Designing a minibinder against a DUF4878 domain-containing protein

The target was a DUF4878 domain-containing protein with this sequence: MLKKMVGFLFLATAMMALSACGDKKDEAGQAAVEFVQAVGNADGEKAVSLMYFGDAEKEPAVEQMKGKFKLIIAEAGKKIKEEGGFSKVEVVKVEYGEDKNTATVTLRTVLKNGEEKTEPQDMIKVDGKWKVSIK

The starting minibinder had this sequence: SEYAEAAKELARRMRRSPGPEKLGRLVADFVDFAEKAATTPRMARIIEKMYKILFYIALLIPIRERNNQ

The predicted pose of the binder on its target:
Amino acid sequence: MLKKMVGFLFLATAMMALSACGDKKDEAGQAAVEFVQAVGNADGEKAVSLMYFGDAEKEPAVEQMKGKFKLIIAEAGKKIKEEGGFSKVEVVKVEYGEDKNTATVTLRTVLKNGEEKTEPQDMIKVDGKWKVSIK
Amino acid sequence: SEYAEAAKELARRMRRSPGPEKLGRLVADFVDFAEKAATTPRMARIIEKMYKILFYIALLIPIRERNNQ
């Protein structure tokens, strides 16, 4: 278990939009947050654009499933907004793979109604960008 | 597959709840399509990962087995 306290402390106090100067920005964590925020904003296009499908991207069936996924995300985001939306989306920890091109990001999401979840999300770095890993 | 059956059950629970009824129909439609699209091991792997993300998304919203409303 990685030093789980670092992500929490960073989000609890030092994250008052403080300078990233001297701060090592965790791009995997940021991408995971961006995906969850896109879902909470009912932005299916954005959320799907942050997913990596690999060489299957060109398959006609994958394109149809992406379209259906966008509709699911739009409706899920609508439900999240009905619960008051996210009051917080924070990185709890990031666990990198051996080659540093894969990561598992544990996010804590808090709805405005007070409900919270802590769940892992697999991420992959592709062409210098972190995306939600399908592959 | 195990994931497909889990996704079908999730969709049924959503459709029976007053709040996420439409979401349940959309999930069921995705699963029905995905089962027909799982024609190769490569497609099956992609679909499995999409199910995992679907479950993650579902966990972001308060969907209960019992809804008193």

Every structure and binding outcome here was predicted by computer, and none was measured.

The first trial put serine in place of both Tyr56 and Leu59, in the binder's third helix. Tyr56 had rested against the target's Val36, Glu119 and Gln121, while Leu59 had touched Glu119 and made a backbone hydrogen bond to Lys117. The binder bearing both serines was predicted to engage the target more tightly than the starting design did. Ser56 hydrogen-bonded to Lys117 and Glu119, and Ser59 to Lys117. Small hydroxyl groups may have suited this charged stretch of strand, though neither edit could be credited alone. This variant became the template, meaning the best design so far, on which further edits were made.

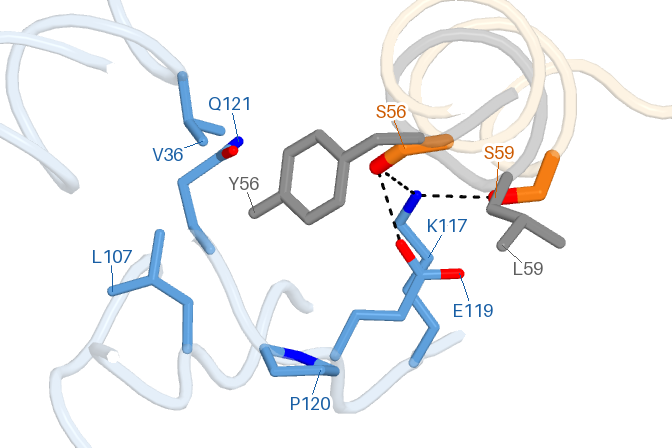
Serine in place of Tyr56 and Leu59, with old side chains in gray, new ones in orange, and target residues including Val36, Lys117, Glu119 and Gln121 in blue. Only one of the repeated predictions is pictured each time, with dashes for its possible hydrogen bonds; the discussion ignores those that don't recur across predictions.

Next came phenylalanine in place of Leu23, which lay in the binder's second helix against the target's Ile72, Glu75 and Ala76. Predicted affinity, with the template as reference, was maintained. The ring met the same neighbors, so its extra bulk apparently added little to what leucine supplied. Leu23 stayed.

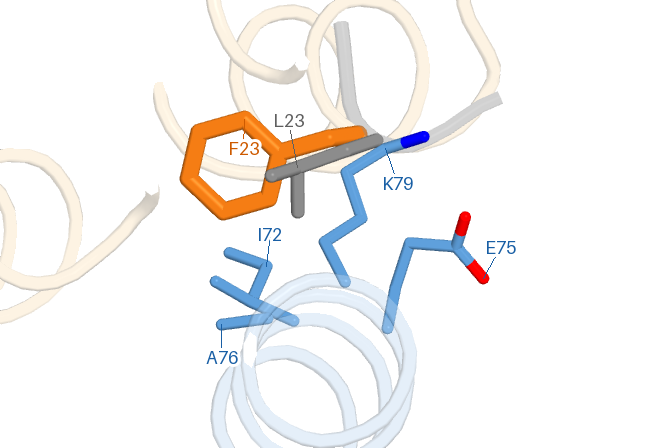
Phenylalanine in place of Leu23, beside the target's Ile72, Glu75, Ala76 and Lys79.

The third trial combined arginine in place of Phe30, in the second helix, with tryptophan in place of Ile46, in the third. Phe30 had nestled against the target's Met65, Phe69 and Ile72, and Ile46 against its Phe53, Ala56 and Ile134. Modeling suggested that the pair greatly loosened binding relative to the template. The binder could not be placed reliably, so there were no new contacts to interpret. A charge on a nonpolar patch or crowding by the large ring could have been responsible, and both edits were dropped.

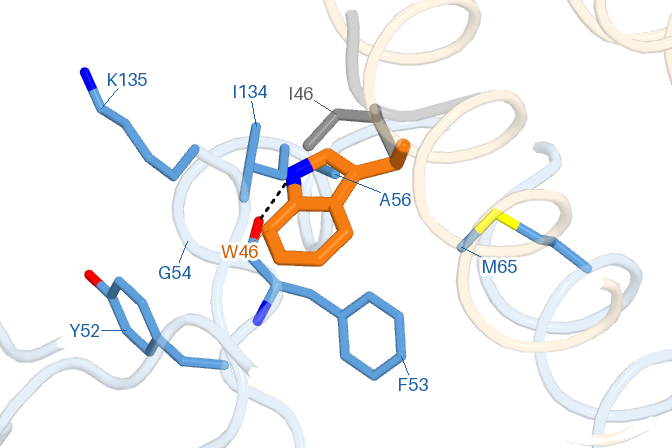
Tryptophan in place of Ile46, with target residues including Phe53, Ala56, Met65 and Ile134.

The fourth trial put threonine in place of Phe33, a second-helix residue that had spread across the target's Ala61, Gln64, Met65 and Lys68. The bottom line of the prediction was that binding was essentially unaffected. Threonine reached only Gln64 and Lys68, but the binder's Ala37 now met Met65, perhaps making up for some of the lost surface. The template kept Phe33.

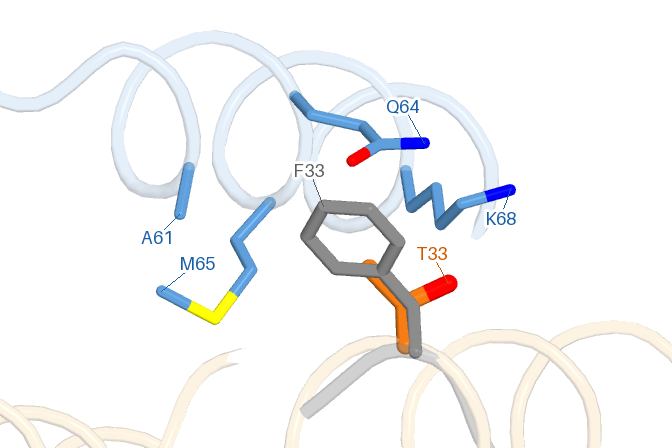
Threonine in place of Phe33, facing the target's Ala61, Gln64, Met65 and Lys68.

Then came a charge reversal in the second helix, glutamate in place of Lys22. The lysine had leaned on the target's Glu75 and formed a salt bridge with it. With this edit, the binder was predicted to rank alongside the template. Glu22 still touched Glu75, but the bridge was gone. Ion pairs open to water often contribute little, which may have been the case here. Lys22 was retained.

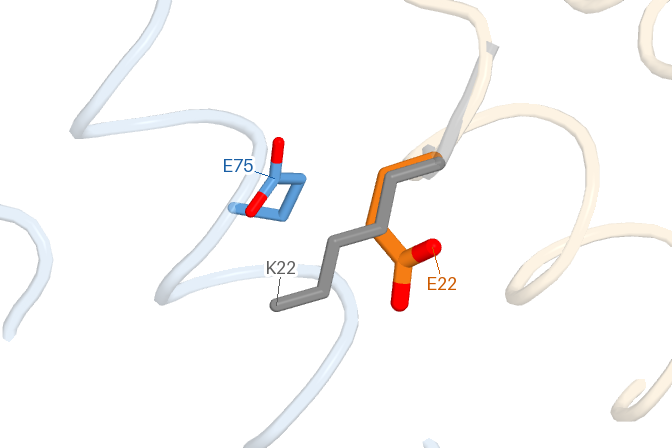
Glutamate in place of Lys22, next to the target's Glu75.

The sixth trial put phenylalanine in place of Leu60, at the end of the third helix, where leucine had sat among the target's Ile80, Phe86, Thr109 and Lys117. The binder bearing Phe60 was computed to engage the target more tightly than the template did. The ring kept those partners and also reached the target's Leu111, while the binder's Leu54 regained a contact with the target's Ile72 that had been lost in the first trial. The larger side chain probably filled this mostly nonpolar pocket more completely. Phe60 joined the template.

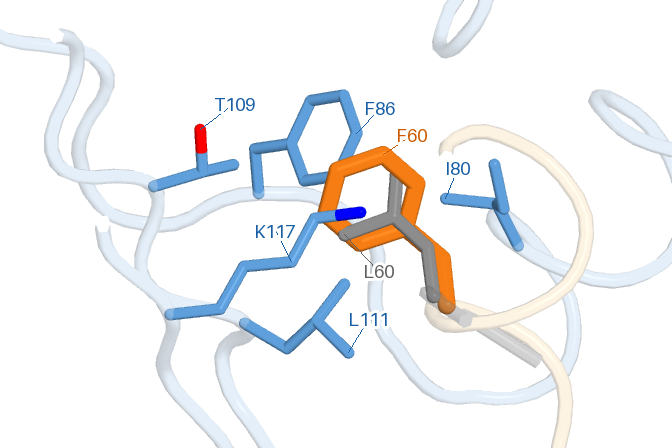
Phenylalanine in place of Leu60, among the target's Ile80, Phe86, Thr109, Leu111 and Lys117.

The seventh trial paired phenylalanine in place of Leu23 with asparagine in place of Phe30. On the target, Leu23 had touched Ile72, Glu75 and Ala76, and Phe30 had touched Met65, Lys68, Phe69 and Ile72. Predicted affinity fell sharply from that of the template. Phe23 preserved the leucine's contacts, but Asn30 held on to Ile72 alone. Since Phe23 had made little difference on the earlier template, the likelier cause was the small polar amide leaving a hydrophobic patch uncovered. Neither edit was kept.

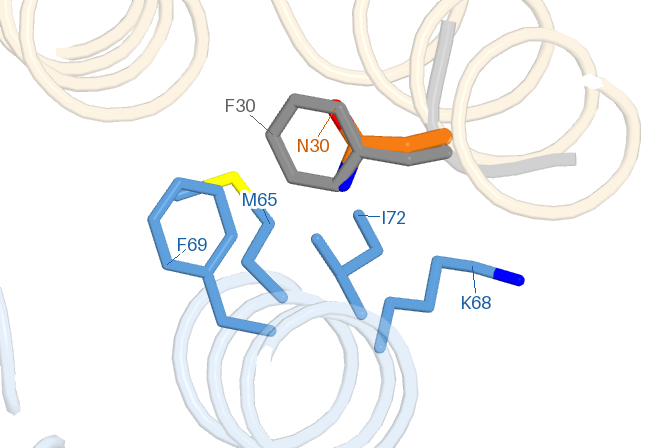
Asparagine in place of Phe30, opposite the target's Met65, Lys68, Phe69 and Ile72.

Another pair followed, arginine in place of Lys22 and methionine in place of Phe33. The lysine had bridged to the target's Glu75, and the ring had covered its Ala61, Gln64, Met65 and Lys68. The modeled complex suggested no real change in binding. Arg22 kept the salt bridge but came near the target's like-charged Lys78. Met33 gave up only Ala61, and the binder's Ala37 picked up Met65. Each replacement seemed to do much the same job as the original, and the template stood.

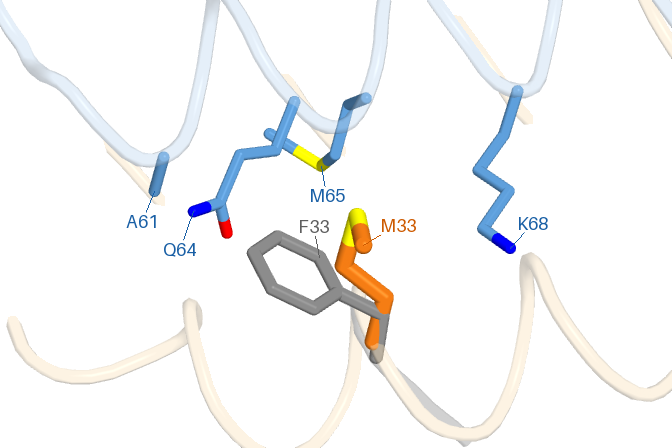
Methionine in place of Phe33, with the target's Ala61, Gln64, Met65 and Lys68.

The ninth trial put phenylalanine in place of Ile47, a third-helix residue in contact with the target's Met65. The computed verdict was binding about as before. The ring also met just Met65. Nearby, the binder's Met50 gained the target's Met51 and Ile134, and the binder's Ile57 traded the target's Ile73 for Phe69. This looked like a reshuffling with no net benefit, and Ile47 remained.

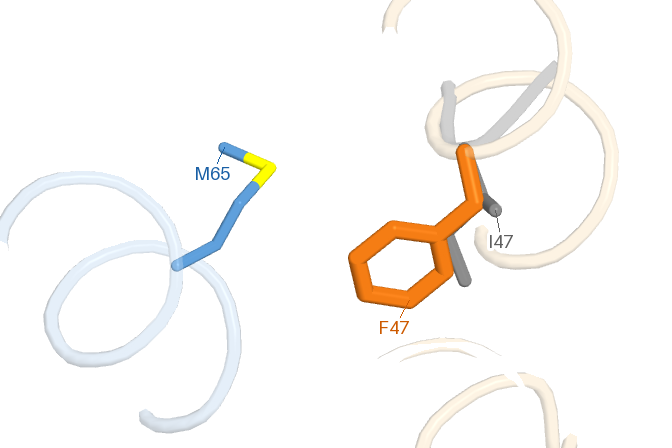
Phenylalanine in place of Ile47, beside the target's Met65.

Back in the second helix, the tenth trial put isoleucine in place of Ala37, which had only grazed the target's Ala61. With Ile37, the binder was expected to rank level with the template. The branched side chain settled against Ala61, and the binder's Met50 and Ile57 shifted as in the previous trial. However, its Ile46 and Ile47 lost the target's Ala56 and Met65, respectively. Gains and losses may have canceled, and the edit was set aside.

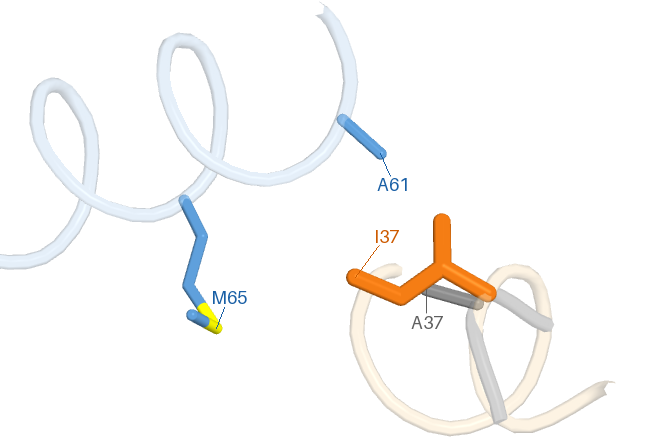
Isoleucine in place of Ala37, near the target's Ala61 and Met65.

The eleventh trial made a single edit, aspartate in place of Phe30, whose ring had lain across the target's Met65, Lys68, Phe69 and Ile72. The binder bearing Asp30 was predicted to engage the target far less tightly than the template did. Only the contact with Ile72 survived at this position, and this time no second edit could share the blame. A short, charged side chain probably covered little of the nonpolar surface and was costly to remove from water. Phe30 stayed.

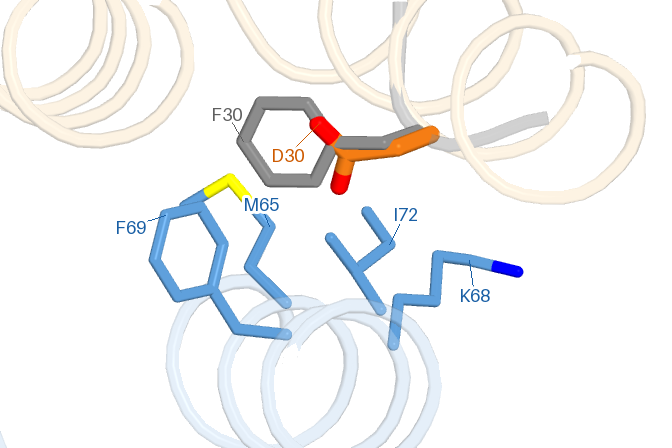
Aspartate in place of Phe30, facing the target's Met65, Lys68, Phe69 and Ile72.

The twelfth trial combined aspartate in place of Phe30 with phenylalanine in place of Leu54. From the third helix, Leu54 had touched the target's Phe69 and Ile72, part of the patch under Phe30. Modeled affinity decreased steeply relative to the template. Asp30 reached Lys68 and Ile72 but missed Met65 and Phe69, while Phe54 simply kept the leucine's partners. Aspartate alone had been enough for a large loss, and a ring at position 54 apparently could not stand in for the missing one. Both edits were discarded.

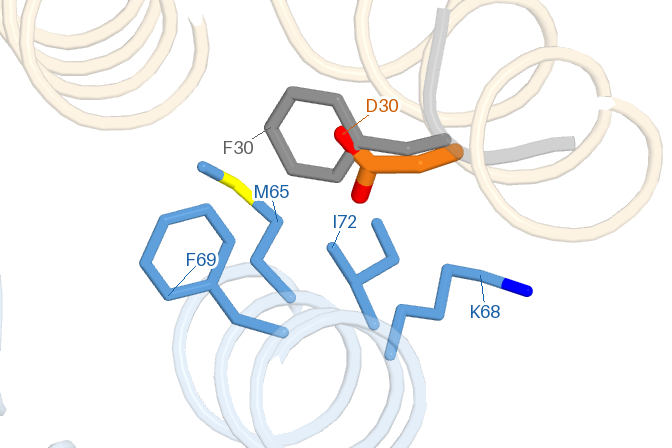
Aspartate in place of Phe30 in the paired variant, with the target's Met65, Lys68, Phe69 and Ile72.

Next was histidine in place of Phe33, exchanging the ring that covered the target's Ala61, Gln64, Met65 and Lys68 for a smaller, polar one. The modeled complex suggested that binding hardly changed. His33 touched only Lys68, and the binder's Leu54 slipped off the target's Ile72. Taken with threonine and methionine, this implied that the broad contact made by Phe33 was worth less than it looked. The template was left as it was.

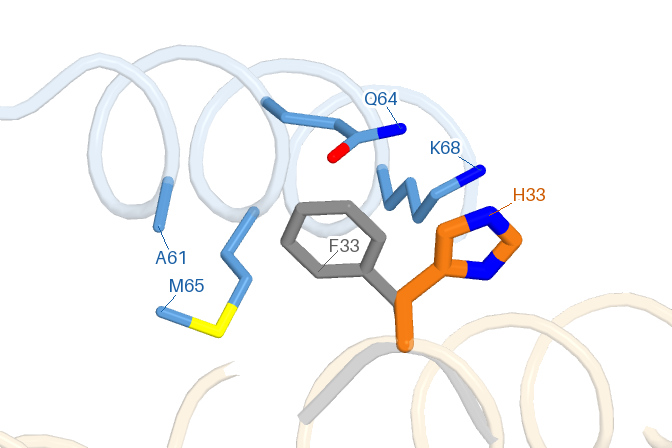
Histidine in place of Phe33, alongside the target's Ala61, Gln64, Met65 and Lys68.

The fourteenth trial put tryptophan in place of Ala37, whose methyl group had scarcely reached the target's Ala61. The predicted bottom line was binding largely unaffected. For all its size, tryptophan rested on Ala61 alone, and the binder's Leu54 again lost the target's Ile72. Position 37 probably lay at the rim of the interface, with room for bulk but little to grip. Alanine was kept.

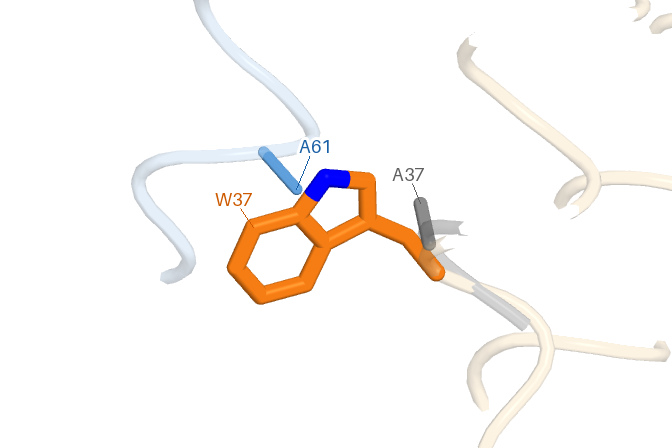
Tryptophan in place of Ala37, next to the target's Ala61.

The fifteenth trial put valine in place of Ile57, which had extended from the third helix to the target's Val39 and Ile73. With Val57, the binder was computed to rank alongside the template. Valine held Val39 but fell short of Ile73, and the binder's Leu54 parted from the target's Ile72. A slightly smaller branched hydrophobe seemed sufficient here, but the template kept Ile57.

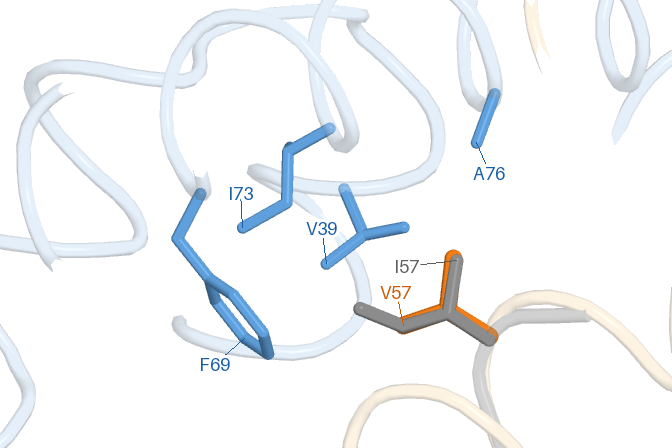
Valine in place of Ile57, with the target's Val39, Phe69, Ile73 and Ala76.

Then came leucine in place of Pro20, in the loop before the second helix, where proline had just brushed the target's Lys79. Predicted affinity, with the template as reference, increased. Leucine lay against Lys79, plausibly along the hydrocarbon stem of that side chain. Removing proline may also have let the loop relax, and the trial could not separate these explanations. Leu20 was carried into the template.

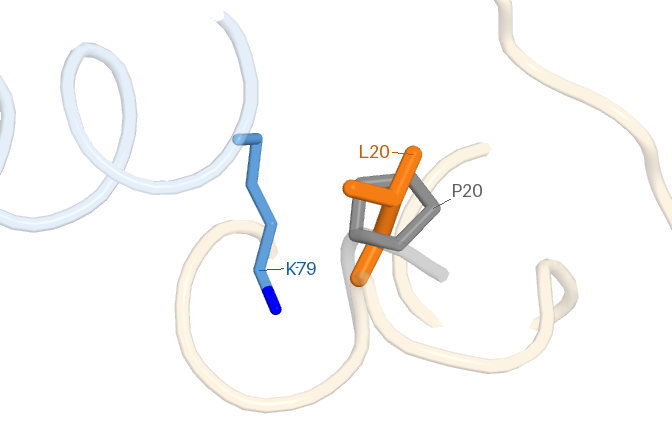
Leucine in place of Pro20, beside the target's Lys79.

The seventeenth trial put tryptophan in place of Phe30, which in this template touched the target's Met65, Phe69 and Ile72. The modeled complex suggested that binding stayed about the same. Trp30 kept those partners, added Lys68 and hydrogen-bonded to the backbone of Met65. Elsewhere, the binder's Ile57 gained the target's Phe69, and the binder's Asp29 no longer pressed against Lys68. A large aromatic face appeared to be what mattered, with no evident bonus from the hydrogen bond. Phe30 was retained.

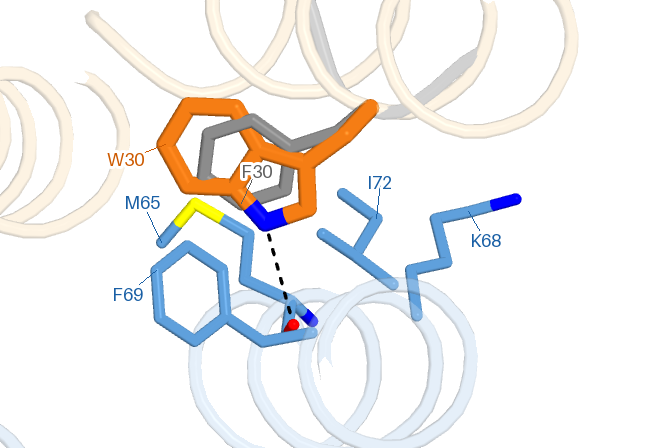
Tryptophan in place of Phe30, against the target's Met65, Lys68, Phe69 and Ile72.

The best design of the series carried Leu20, Ser56, Ser59 and Phe60. It ranked far above the starting design in predicted binding, and its interface was modeled with confidence.

Its sequence was: SEYAEAAKELARRMRRSPGLEKLGRLVADFVDFAEKAATTPRMARIIEKMYKILFSIASFIPIRERNNQ

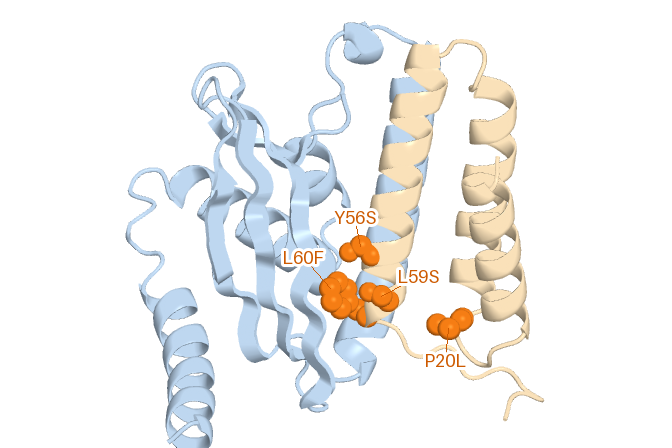
The whole final complex, with the target in pale blue, the binder in pale orange and the side chains that differ from the start as orange spheres.

So what did this target want from a binder? Most clearly, the predictions favored a large aromatic side chain at binder position 30, over the target's Met65, Phe69 and Ile72. Phenylalanine and tryptophan both served. They also favored phenylalanine over leucine at position 60, in the pocket formed by the target's Ile80, Phe86, Thr109 and Leu111, and leucine over proline at position 20, against its Lys79. Beside the target's Lys117 and Glu119, they preferred small hydrogen-bonding residues at positions 56 and 59, tested only as a pair.

The binder's Leu26, Ile46, Met50, Ile53 and Leu54 supplied further nonpolar contact in the model, though none was varied alone. Positions 23, 47 and 57 each accepted another hydrophobic residue, position 22 took either charge, and positions 33 and 37 tolerated quite different sizes, all without predicted gain. What the predictions warned against was a polar or charged replacement for the ring at position 30, since every variant with asparagine, aspartate or arginine there ranked far below its template.